# Side-chain changes in a nanobody directed at a PE family protein

The target was a PE family protein.

Target sequence: MTVIEVDPDGLSRSGRALEGAATRFGQAISAFQAELAAFGRPWGSDDIGSLIGAAHDEVSAFAFECFDSALQEIAAAGTDLTDMATRYAEIEAAIKQGFDGLHQALGD

Starting nanobody sequence: QLQLVESGGGLVQAGGSMRLSCAASGFREYAIIGWHRQAPGKQRELVAKIGAFTTYYDDSVKGRFTISRDNTKNTVYLQMNSLKVEDTAVYYCAAEEYRYGRDYDYWGQGTQVTVSS

Predicted structure:
């Protein structure tokens, strides 16, 4: 007999793997951010250096906003997979309960 | 299982300082958490917000307020310096959580900050 097969343990494992990936991504971006800060402002504070610094600050802010969004999406995907695993396990249990009820009604 | 609890509010003289704390139980390490305030007769407004790599400040508080996070304590802080009478409000901690591509907002109970002249 062929039954629709879902592996809730596999979904849960994949969800945890994505959360782990989110953590490693976050750590890598944090390290990059710290290195960038330690590099300082090499362009100086004269008129030309101030213009370069303003452009750098704008591009940096945009980049880290993008990294924030990416981290949130990866972490959310991990949580969503874990929740799906739970939901599939609940559905599977409800189907089994329905089969058990029918089996008893037929006069075991 | 998700819970936000504010503390640290009270009465302070203008020019003084105060630190608010938001204990955020059950949220992901990189959850976006912010402080909002509502003055009497006004709408609630975002004051500051902290993500994994970025911070946001309303123009009215830039240079005076600092938001920070201690993930080992699951706590977000709002350090408020050079307080003005117009900073008087109820301050709320709020958190955003994405689920299945949707934003869900969670709110604390609020803590009163009163700045006297």
């Amino acid at each position: 007999m062929t039954v629709i097969e879902v592996d809730p343990d596999g979904l849960s494992r994949s969800g945890r793997a994505l959360e782990g990936a989110a953590t490693r991504f976050g750590q890598a971006i944090s390290a990059f951010q710290a290195e960038l800060a330690a590099f300082g402002r090499p362009w100086g504070s004269d008129d030309i250096g101030s213009l370069i610094g303003a452009a750098h600050d704008e591009v940096s802010a945009f980049a880290f906003e993008c990294f924030d969004s990416a981290l949130q999406e990866i972490a959310a995907a991990g949580t969503d997979l874990t929740d799906m695993a739970t939901r599939y396990a609940e559905i599977e249990a409800a189907i089994k309960q329905g089969f058990d009820g029918l089996h008893q009604a037929l006069g075991d | 299982q998700l819970q936000l609890v504010e503390s640290g509010g009270g009465l302070v003289q203008a020019g003084g300082s105060m630190r608010l704390s938001c204990a955020a139980s059950g949220f992901r390490e990189y959850a976006i958490i912010g402080w909002h305030r509502q003055a009497p007769g006004k709408q609630r407004e975002l004051v500051a917000k902290i993500g994994a790599f970025t911070t946001y400040y309303d123009d009215s508080v830039k240079g005076r307020f600092t938001i920070s996070r201690d993930n080992t304590k699951n706590t977000v802080y709002l350090q408020m310096n050079s307080l003005k009478v117009e900073d008087t409000a109820v301050y709320y901690c709020a958190a955003e959580e994405y689920r299945y591509g949707r934003d869900y907002d969670y709110w604390g109970q609020g803590t009163q900050v009163t700045v006297s002249s």

All structures and binding outcomes described here were computed, and none was measured experimentally.

## Ile32→Trp

Binder Ile32, in CDR1, rested against target Gln72. Replacing it with tryptophan gave a predicted loss of binding, so the starting sequence remained the working design. The indole reached target Asp68 as well as Gln72, but binder Phe53 lost touch with target Phe64 and Phe67. The bulky ring may have disturbed this hydrophobic packing, outweighing new contacts elsewhere.

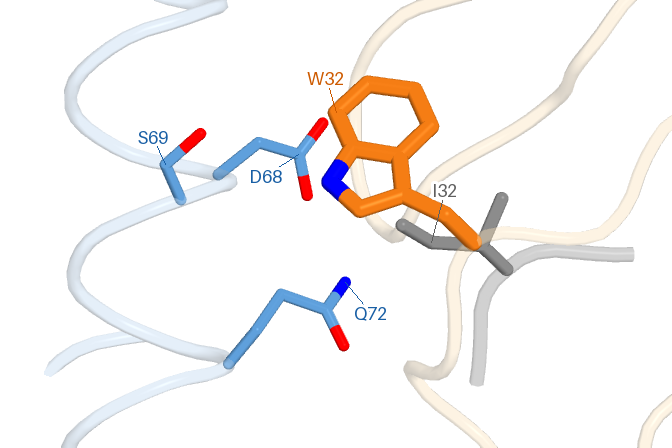
Ile32→Trp with target Asp68, Ser69 and Gln72, showing the old side chain in gray, the new one in orange and target residues in blue. The close-ups each come from a single predicted structure, whose polar contacts are dashed; the description keeps to bonds found in a majority of the models.

## Ile32→Pro

The same isoleucine beside target Gln72 was changed to proline. This was predicted to boost binding, and the variant became the working design. Pro32 simply kept the contact with Gln72, so the contacts did not explain the gain. Proline restricts the backbone and may have steadied CDR1 without adding bulk.

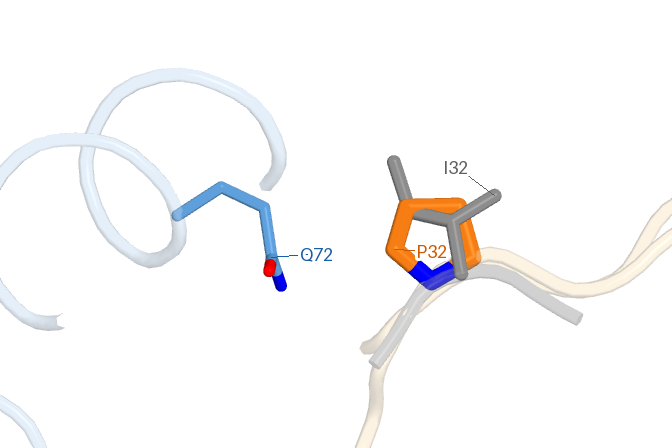
Ile32→Pro beside target Gln72.

## Arg28→His and Tyr100→Arg

Binder Arg28 in CDR1, which lay against target Ala75 and Ala76, became histidine. Tyr100 in CDR3, which touched target Asp80 and Met84 and hydrogen-bonded to Asp80 through its backbone, became arginine. The pair was predicted to diminish binding and was dropped.

His28 hydrogen-bonded to target Gln72 and Arg100 formed a salt bridge with target Asp83, but the tyrosine's contacts vanished, as did a salt bridge from binder Arg99 to Asp80. Either change could have been responsible.

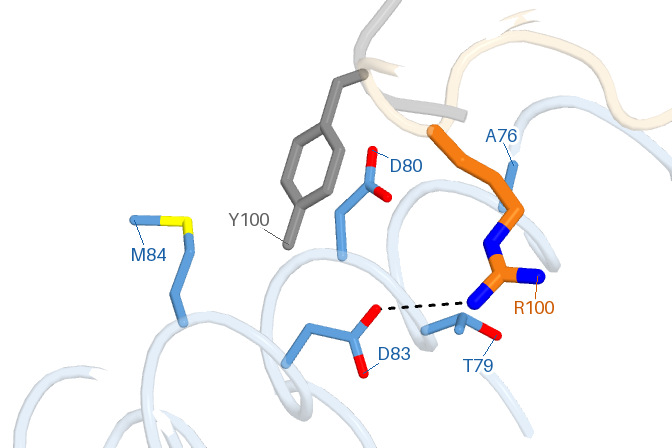
Tyr100→Arg with target Ala76, Thr79, Asp80, Asp83 and Met84.

## Thr54→Asp

In CDR2, binder Thr54 sat against target Phe64, Glu65 and Asp68 and hydrogen-bonded to Asp68. Changing it to aspartate produced a large predicted loss, and threonine stayed. In place of those contacts, the new carboxylate lay close to the negative charges of Glu65 and Asp68, making repulsion the likely cause.

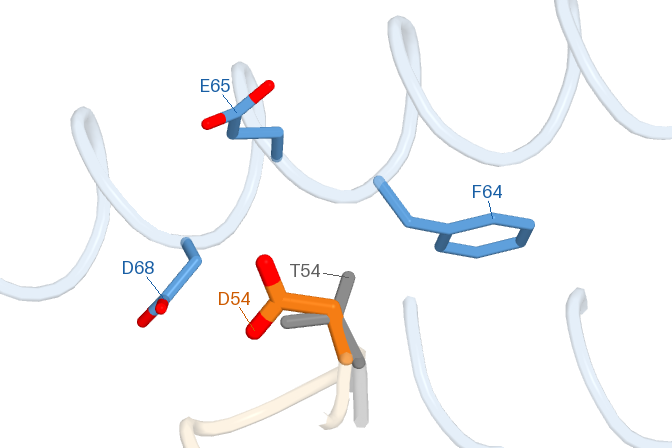
Thr54→Asp with target Phe64, Glu65 and Asp68.

## Ala52→Thr and Tyr100→Gly

This variant put threonine at binder Ala52, a CDR2 residue whose backbone bonded to target Asp68, and glycine at Tyr100, which leaned on target Asp80 and Met84. A predicted loss followed, leaving the working design unchanged.

Both positions kept their backbone hydrogen bonds, and Thr52 added contact with target Leu71. However, the tyrosine's packing disappeared, along with the salt bridge between binder Arg99 and Asp80. Removing the ring may have cost more than threonine supplied, although neither change was tested alone.

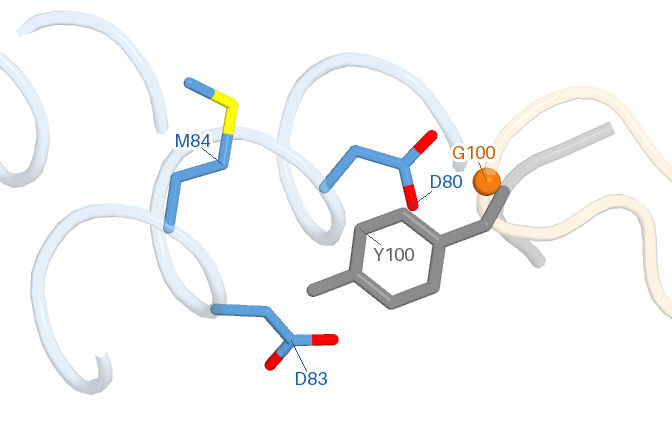
Tyr100→Gly with target Asp80, Asp83 and Met84.

## Arg28→Met

Methionine replaced binder Arg28, next to target Ala75 and Ala76. The change was predicted to diminish binding sharply and was not kept. Met28 found no lasting contact, the nanobody shifted on the target, and binder Tyr30 lost its backbone hydrogen bond to target Gln72. Because methionine is long but uncharged, the result suggested that length alone was insufficient here.

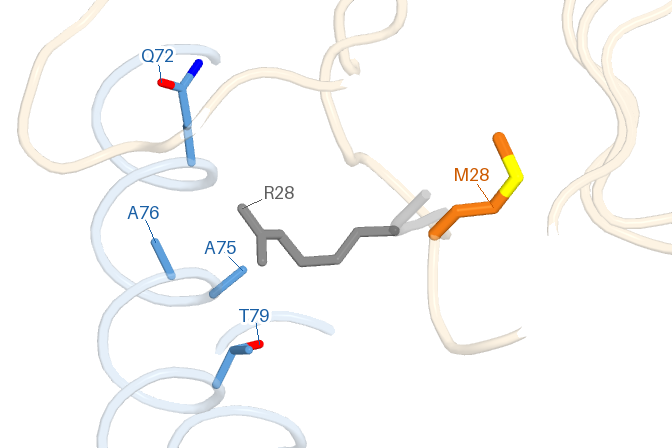
Arg28→Met with target Gln72, Ala75, Ala76 and Thr79.

## Thr54→Phe and Tyr100→Asn

Binder Thr54, touching target Phe64, Glu65 and Asp68, became phenylalanine, while Tyr100, against target Asp80 and Met84, became asparagine. Together they gave a predicted loss and were discarded.

Phe54 still touched Glu65 and Asp68 but lacked threonine's hydrogen bond. Asn100 kept only the backbone bond to Asp80, and binder Arg99 again lost its salt bridge. The cost could have arisen at either site.

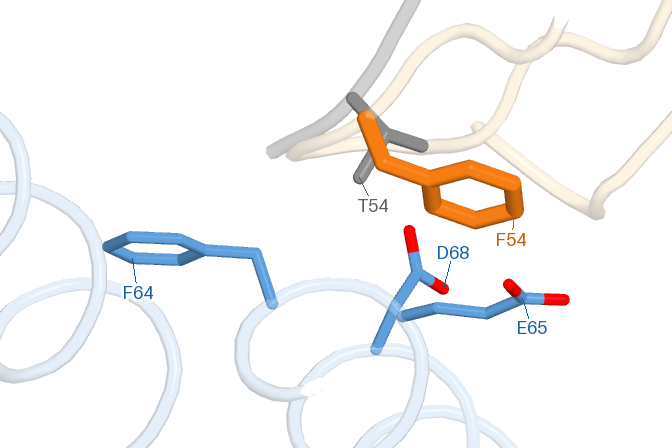
Thr54→Phe with target Phe64, Glu65 and Asp68.

## Thr54→His

Binder Thr54, with its hydroxyl bonded to target Asp68, was next changed to histidine. Predicted binding was essentially unchanged, and the working design kept threonine. His54 lay against target Ala61, Phe64 and Glu65 and bonded to Asp68 through its backbone. The position apparently had room for a larger polar residue that brought no negative charge.

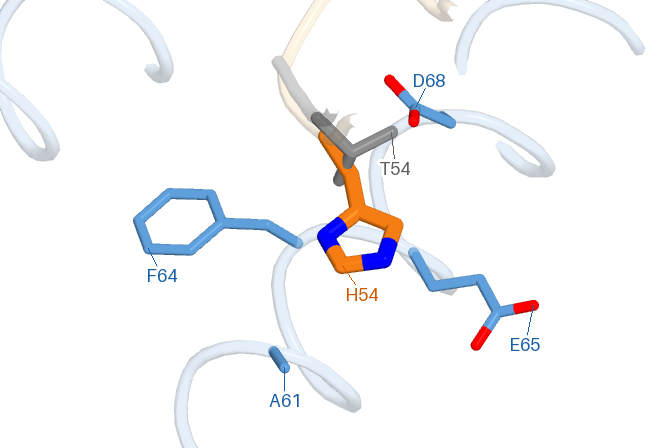
Thr54→His with target Ala61, Phe64, Glu65 and Asp68.

## Tyr98→Lys

Binder Tyr98, in CDR3, contacted target Glu73 and Ala76. Lysine in its place brought a predicted gain and was carried forward. Lys98 preserved both contacts and added a salt bridge to Glu73, although binder Tyr30 lost its backbone bond to target Gln72. The lysine's hydrocarbon stem probably stood in for the ring while its amino group paired with the acid.

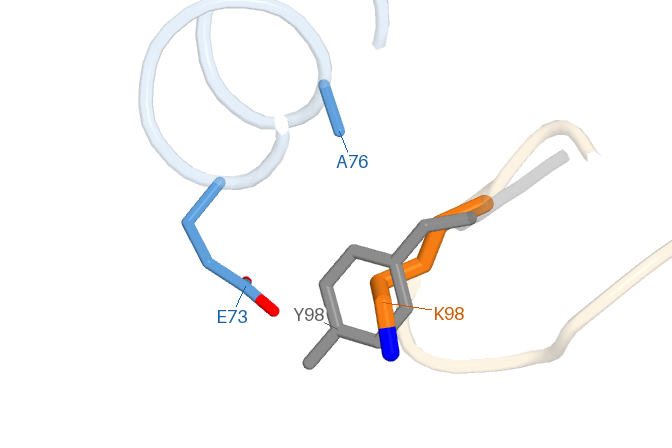
Tyr98→Lys with target Glu73 and Ala76.

## Phe53→Glu

Binder Phe53, in CDR2, nestled among target Gly26, Ile29, Phe64, Phe67, Asp68 and Leu71, with its backbone bonded to target Gln33 and Asp68. Changing it to glutamate caused a large predicted loss, so phenylalanine was retained. Glu53 touched only target Ile29 and Ser30, hydrogen-bonding to the latter. A carboxylate was probably ill suited to a largely hydrophobic pocket bordered by Asp68.

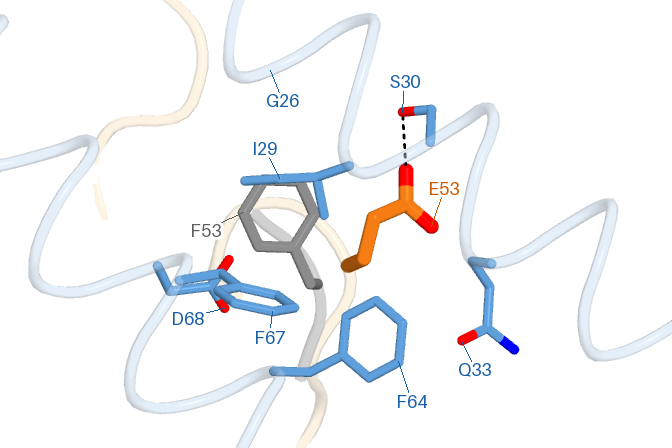
Phe53→Glu with target Gly26, Ile29, Ser30, Gln33, Phe64, Phe67 and Asp68.

## Arg28→Lys

Binder Arg28, which now touched only target Ala75, was exchanged for lysine. Predicted binding held about level, and arginine stayed. Lys28 kept the Ala75 contact and hydrogen-bonded to target Thr79, while binder Tyr30 regained its backbone bond to target Gln72. Set beside the methionine variant, this suggested that a positive tip mattered more than which basic residue supplied it.

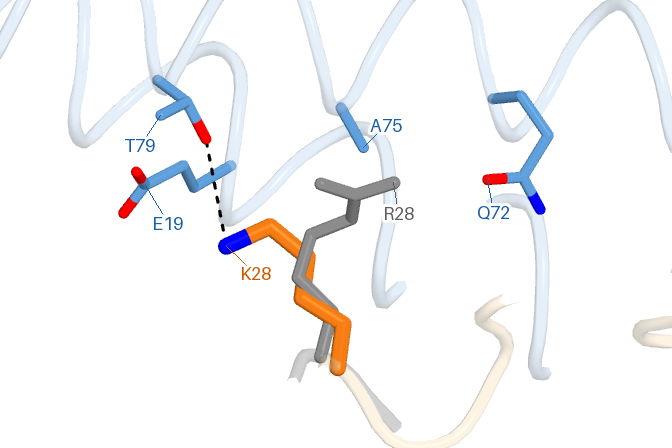
Arg28→Lys with target Glu19, Gln72, Ala75 and Thr79.

## Phe53→Tyr

Tyrosine added a hydroxyl to binder Phe53, in the pocket lined by target Ile29, Phe64, Phe67 and Leu71. This was predicted to diminish binding greatly, and the variant was set aside. Tyr53 hydrogen-bonded to the backbone of target Gly26 but lost contact with Phe64 and Phe67, along with the backbone bond to target Gln33. The longer side chain may have been unable to sit as phenylalanine had.

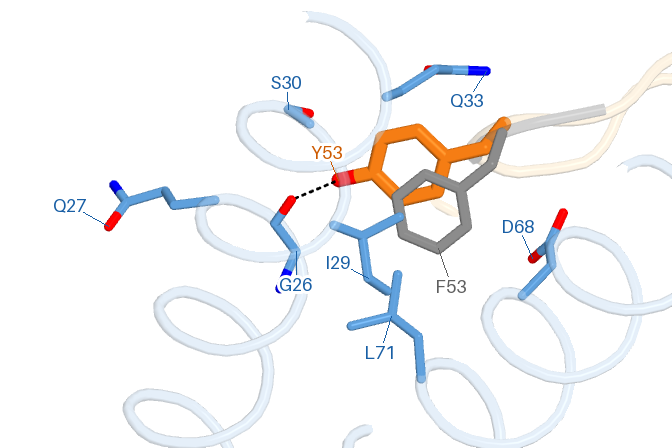
Phe53→Tyr with target Gly26, Gln27, Ile29, Ser30, Gln33, Asp68 and Leu71.

## Ala52→Thr and Phe53→His

Binder Ala52, bonded through its backbone to target Asp68, became threonine, and Phe53, in the pocket around target Ile29 and Phe67, became histidine. The outcome was a predicted gain, and both changes entered the working design.

His53 gave up target Phe64, Phe67 and Leu71 but kept the backbone bonds to target Gln33 and Asp68. Its side chain also hydrogen-bonded to target Ser30, Asp68 and the Gly26 backbone. Thr52 took up contact with Leu71, and farther away binder Arg28 gained a salt bridge to target Asp80. The neighbors may have complemented each other, with histidine engaging the pocket's polar groups and threonine covering the leucine, but their contributions could not be separated.

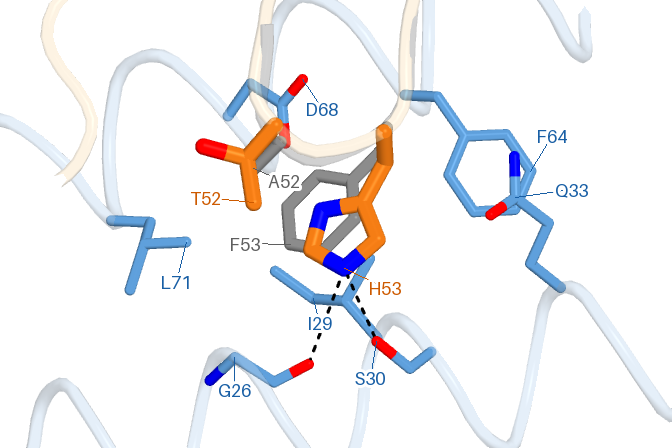
Phe53→His and Ala52→Thr with target Gly26, Ile29, Ser30, Gln33, Phe64, Asp68 and Leu71.

## Arg28→Val

By now binder Arg28 formed salt bridges with target Asp80 and Asp83, touched Thr79 and hydrogen-bonded to the Ala76 backbone. Substituting valine led to a large predicted loss, and arginine was kept. Val28 made no persistent contact. Binder Thr54 also lost its hydrogen bonds to target Asp68, and binder Lys98 its salt bridge to target Glu73. A short, neutral side chain presumably could not anchor CDR1, and new CDR3 contacts did not appear to compensate.

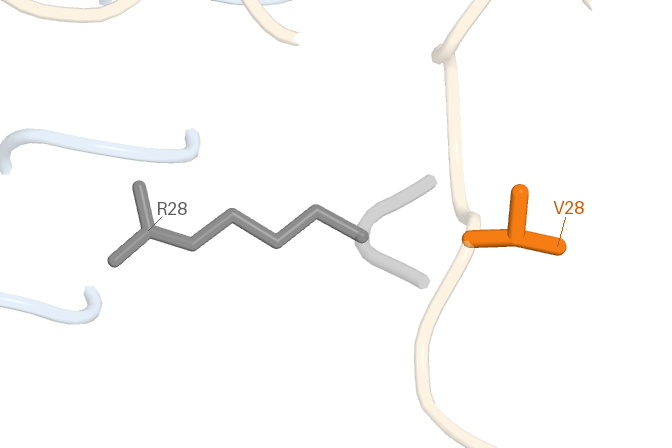
Arg28→Val, with the old binder superimposed on the new pose.

## Glu97→Leu

Binder Glu97, in CDR3, only grazed target Gln72. Its replacement by leucine was predicted to diminish binding severely and was not adopted. Leu97 had no stable target contact, and hydrogen bonds disappeared between binder Arg28 and target Ala76 and between binder Glu96 and Gln72. The glutamate's own contacts did not explain so large an effect; it may have supported the loop's shape.

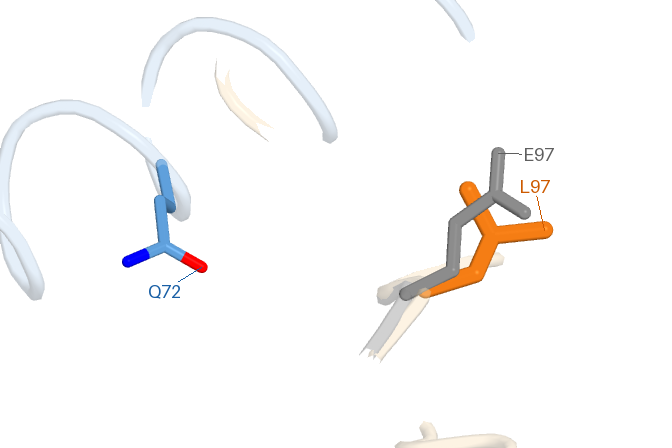
Glu97→Leu with target Gln72.

## Thr52→Tyr

Tyrosine replaced binder Thr52, which touched target Leu71 and bonded to Asp68 through its backbone. The predicted loss was large, so the working design stood. Tyr52 kept both interactions, while binder His53 gained a bond to the target Ser30 backbone and binder Arg28 lost its bond to target Ala76. These modest differences left the result largely unexplained, though crowding by the ring was possible.

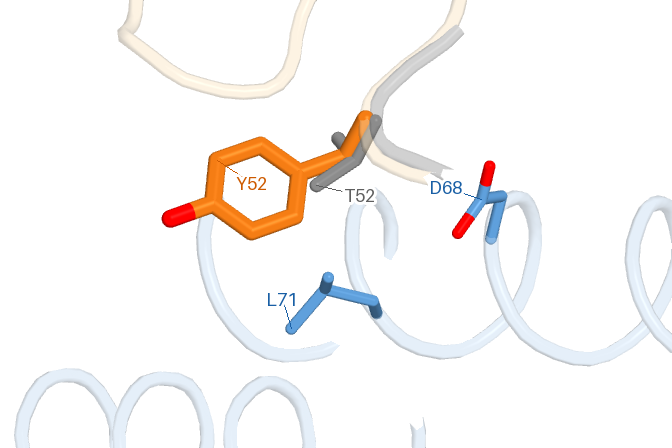
Thr52→Tyr with target Asp68 and Leu71.

## His53→Leu

Binder His53, hydrogen-bonded to target Gly26, Ser30, Gln33 and Asp68, was changed to leucine. A large predicted loss resulted, and histidine remained. Leu53 reached target Ile29, Phe67 and Leu71, but of the hydrogen bonds only the backbone link to Asp68 survived. Binder Arg28 also lost its salt bridge to target Asp80. Aliphatic packing apparently could not replace a flat ring and its polar interactions.

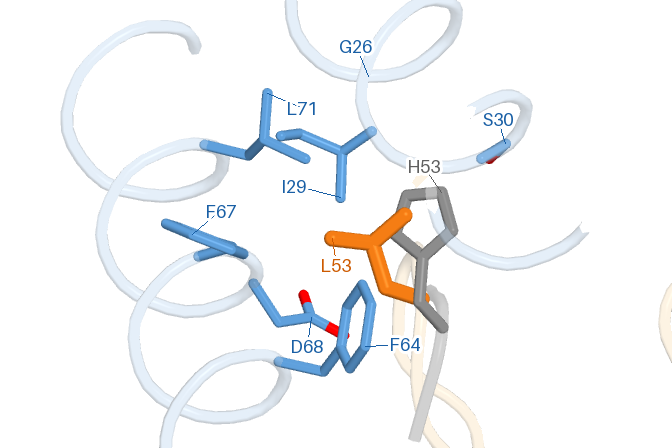
His53→Leu with target Gly26, Ile29, Ser30, Phe64, Phe67, Asp68 and Leu71.

## The resulting design and the target's preferences

The best design combined Ile32→Pro, Ala52→Thr, Phe53→His and Tyr98→Lys. It showed a large predicted gain over the start, and its interface was modelled with confidence.

Final sequence: QLQLVESGGGLVQAGGSMRLSCAASGFREYAPIGWHRQAPGKQRELVAKIGTHTTYYDDSVKGRFTISRDNTKNTVYLQMNSLKVEDTAVYYCAAEEKRYGRDYDYWGQGTQVTVSS

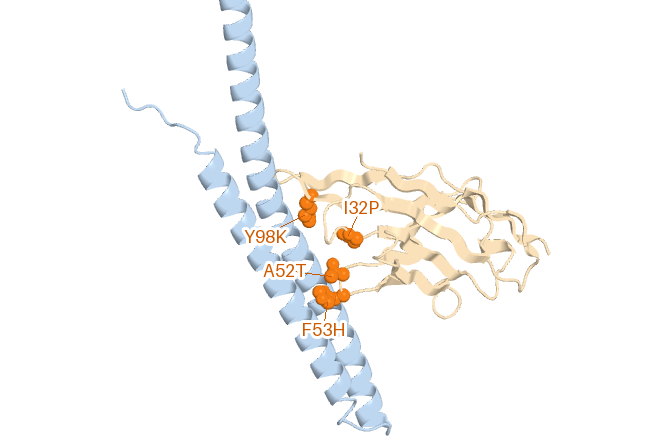
The whole final complex, with the target in pale blue, the binder in pale orange and side chains that differ from the start as orange spheres.

Against this helical, acid-rich surface, the predictions favored long, positively charged side chains at two binder positions. Position 28 suited arginine, which ultimately reached target Asp80 and Asp83, and lysine did about as well when tried. Position 98 suited lysine, opposite target Glu73.

In CDR2, the predictions favored binder Thr52 together with His53, covering target Leu71 and hydrogen-bonding around target Ser30 and Asp68, and threonine or histidine at position 54. They also favored proline at binder position 32 and keeping Glu97, despite its minimal contact. Binder Tyr100, against target Asp80 and Met84, appeared worth keeping, although it was only ever changed alongside another residue. Binder Tyr30 and Glu96 contributed contacts but were never varied.

The changes to avoid, by these predictions, were nonpolar residues at binder position 28, acidic residues at 53 or 54, bulky aromatics at 32 or 52, tyrosine or leucine at 53, and leucine at 97.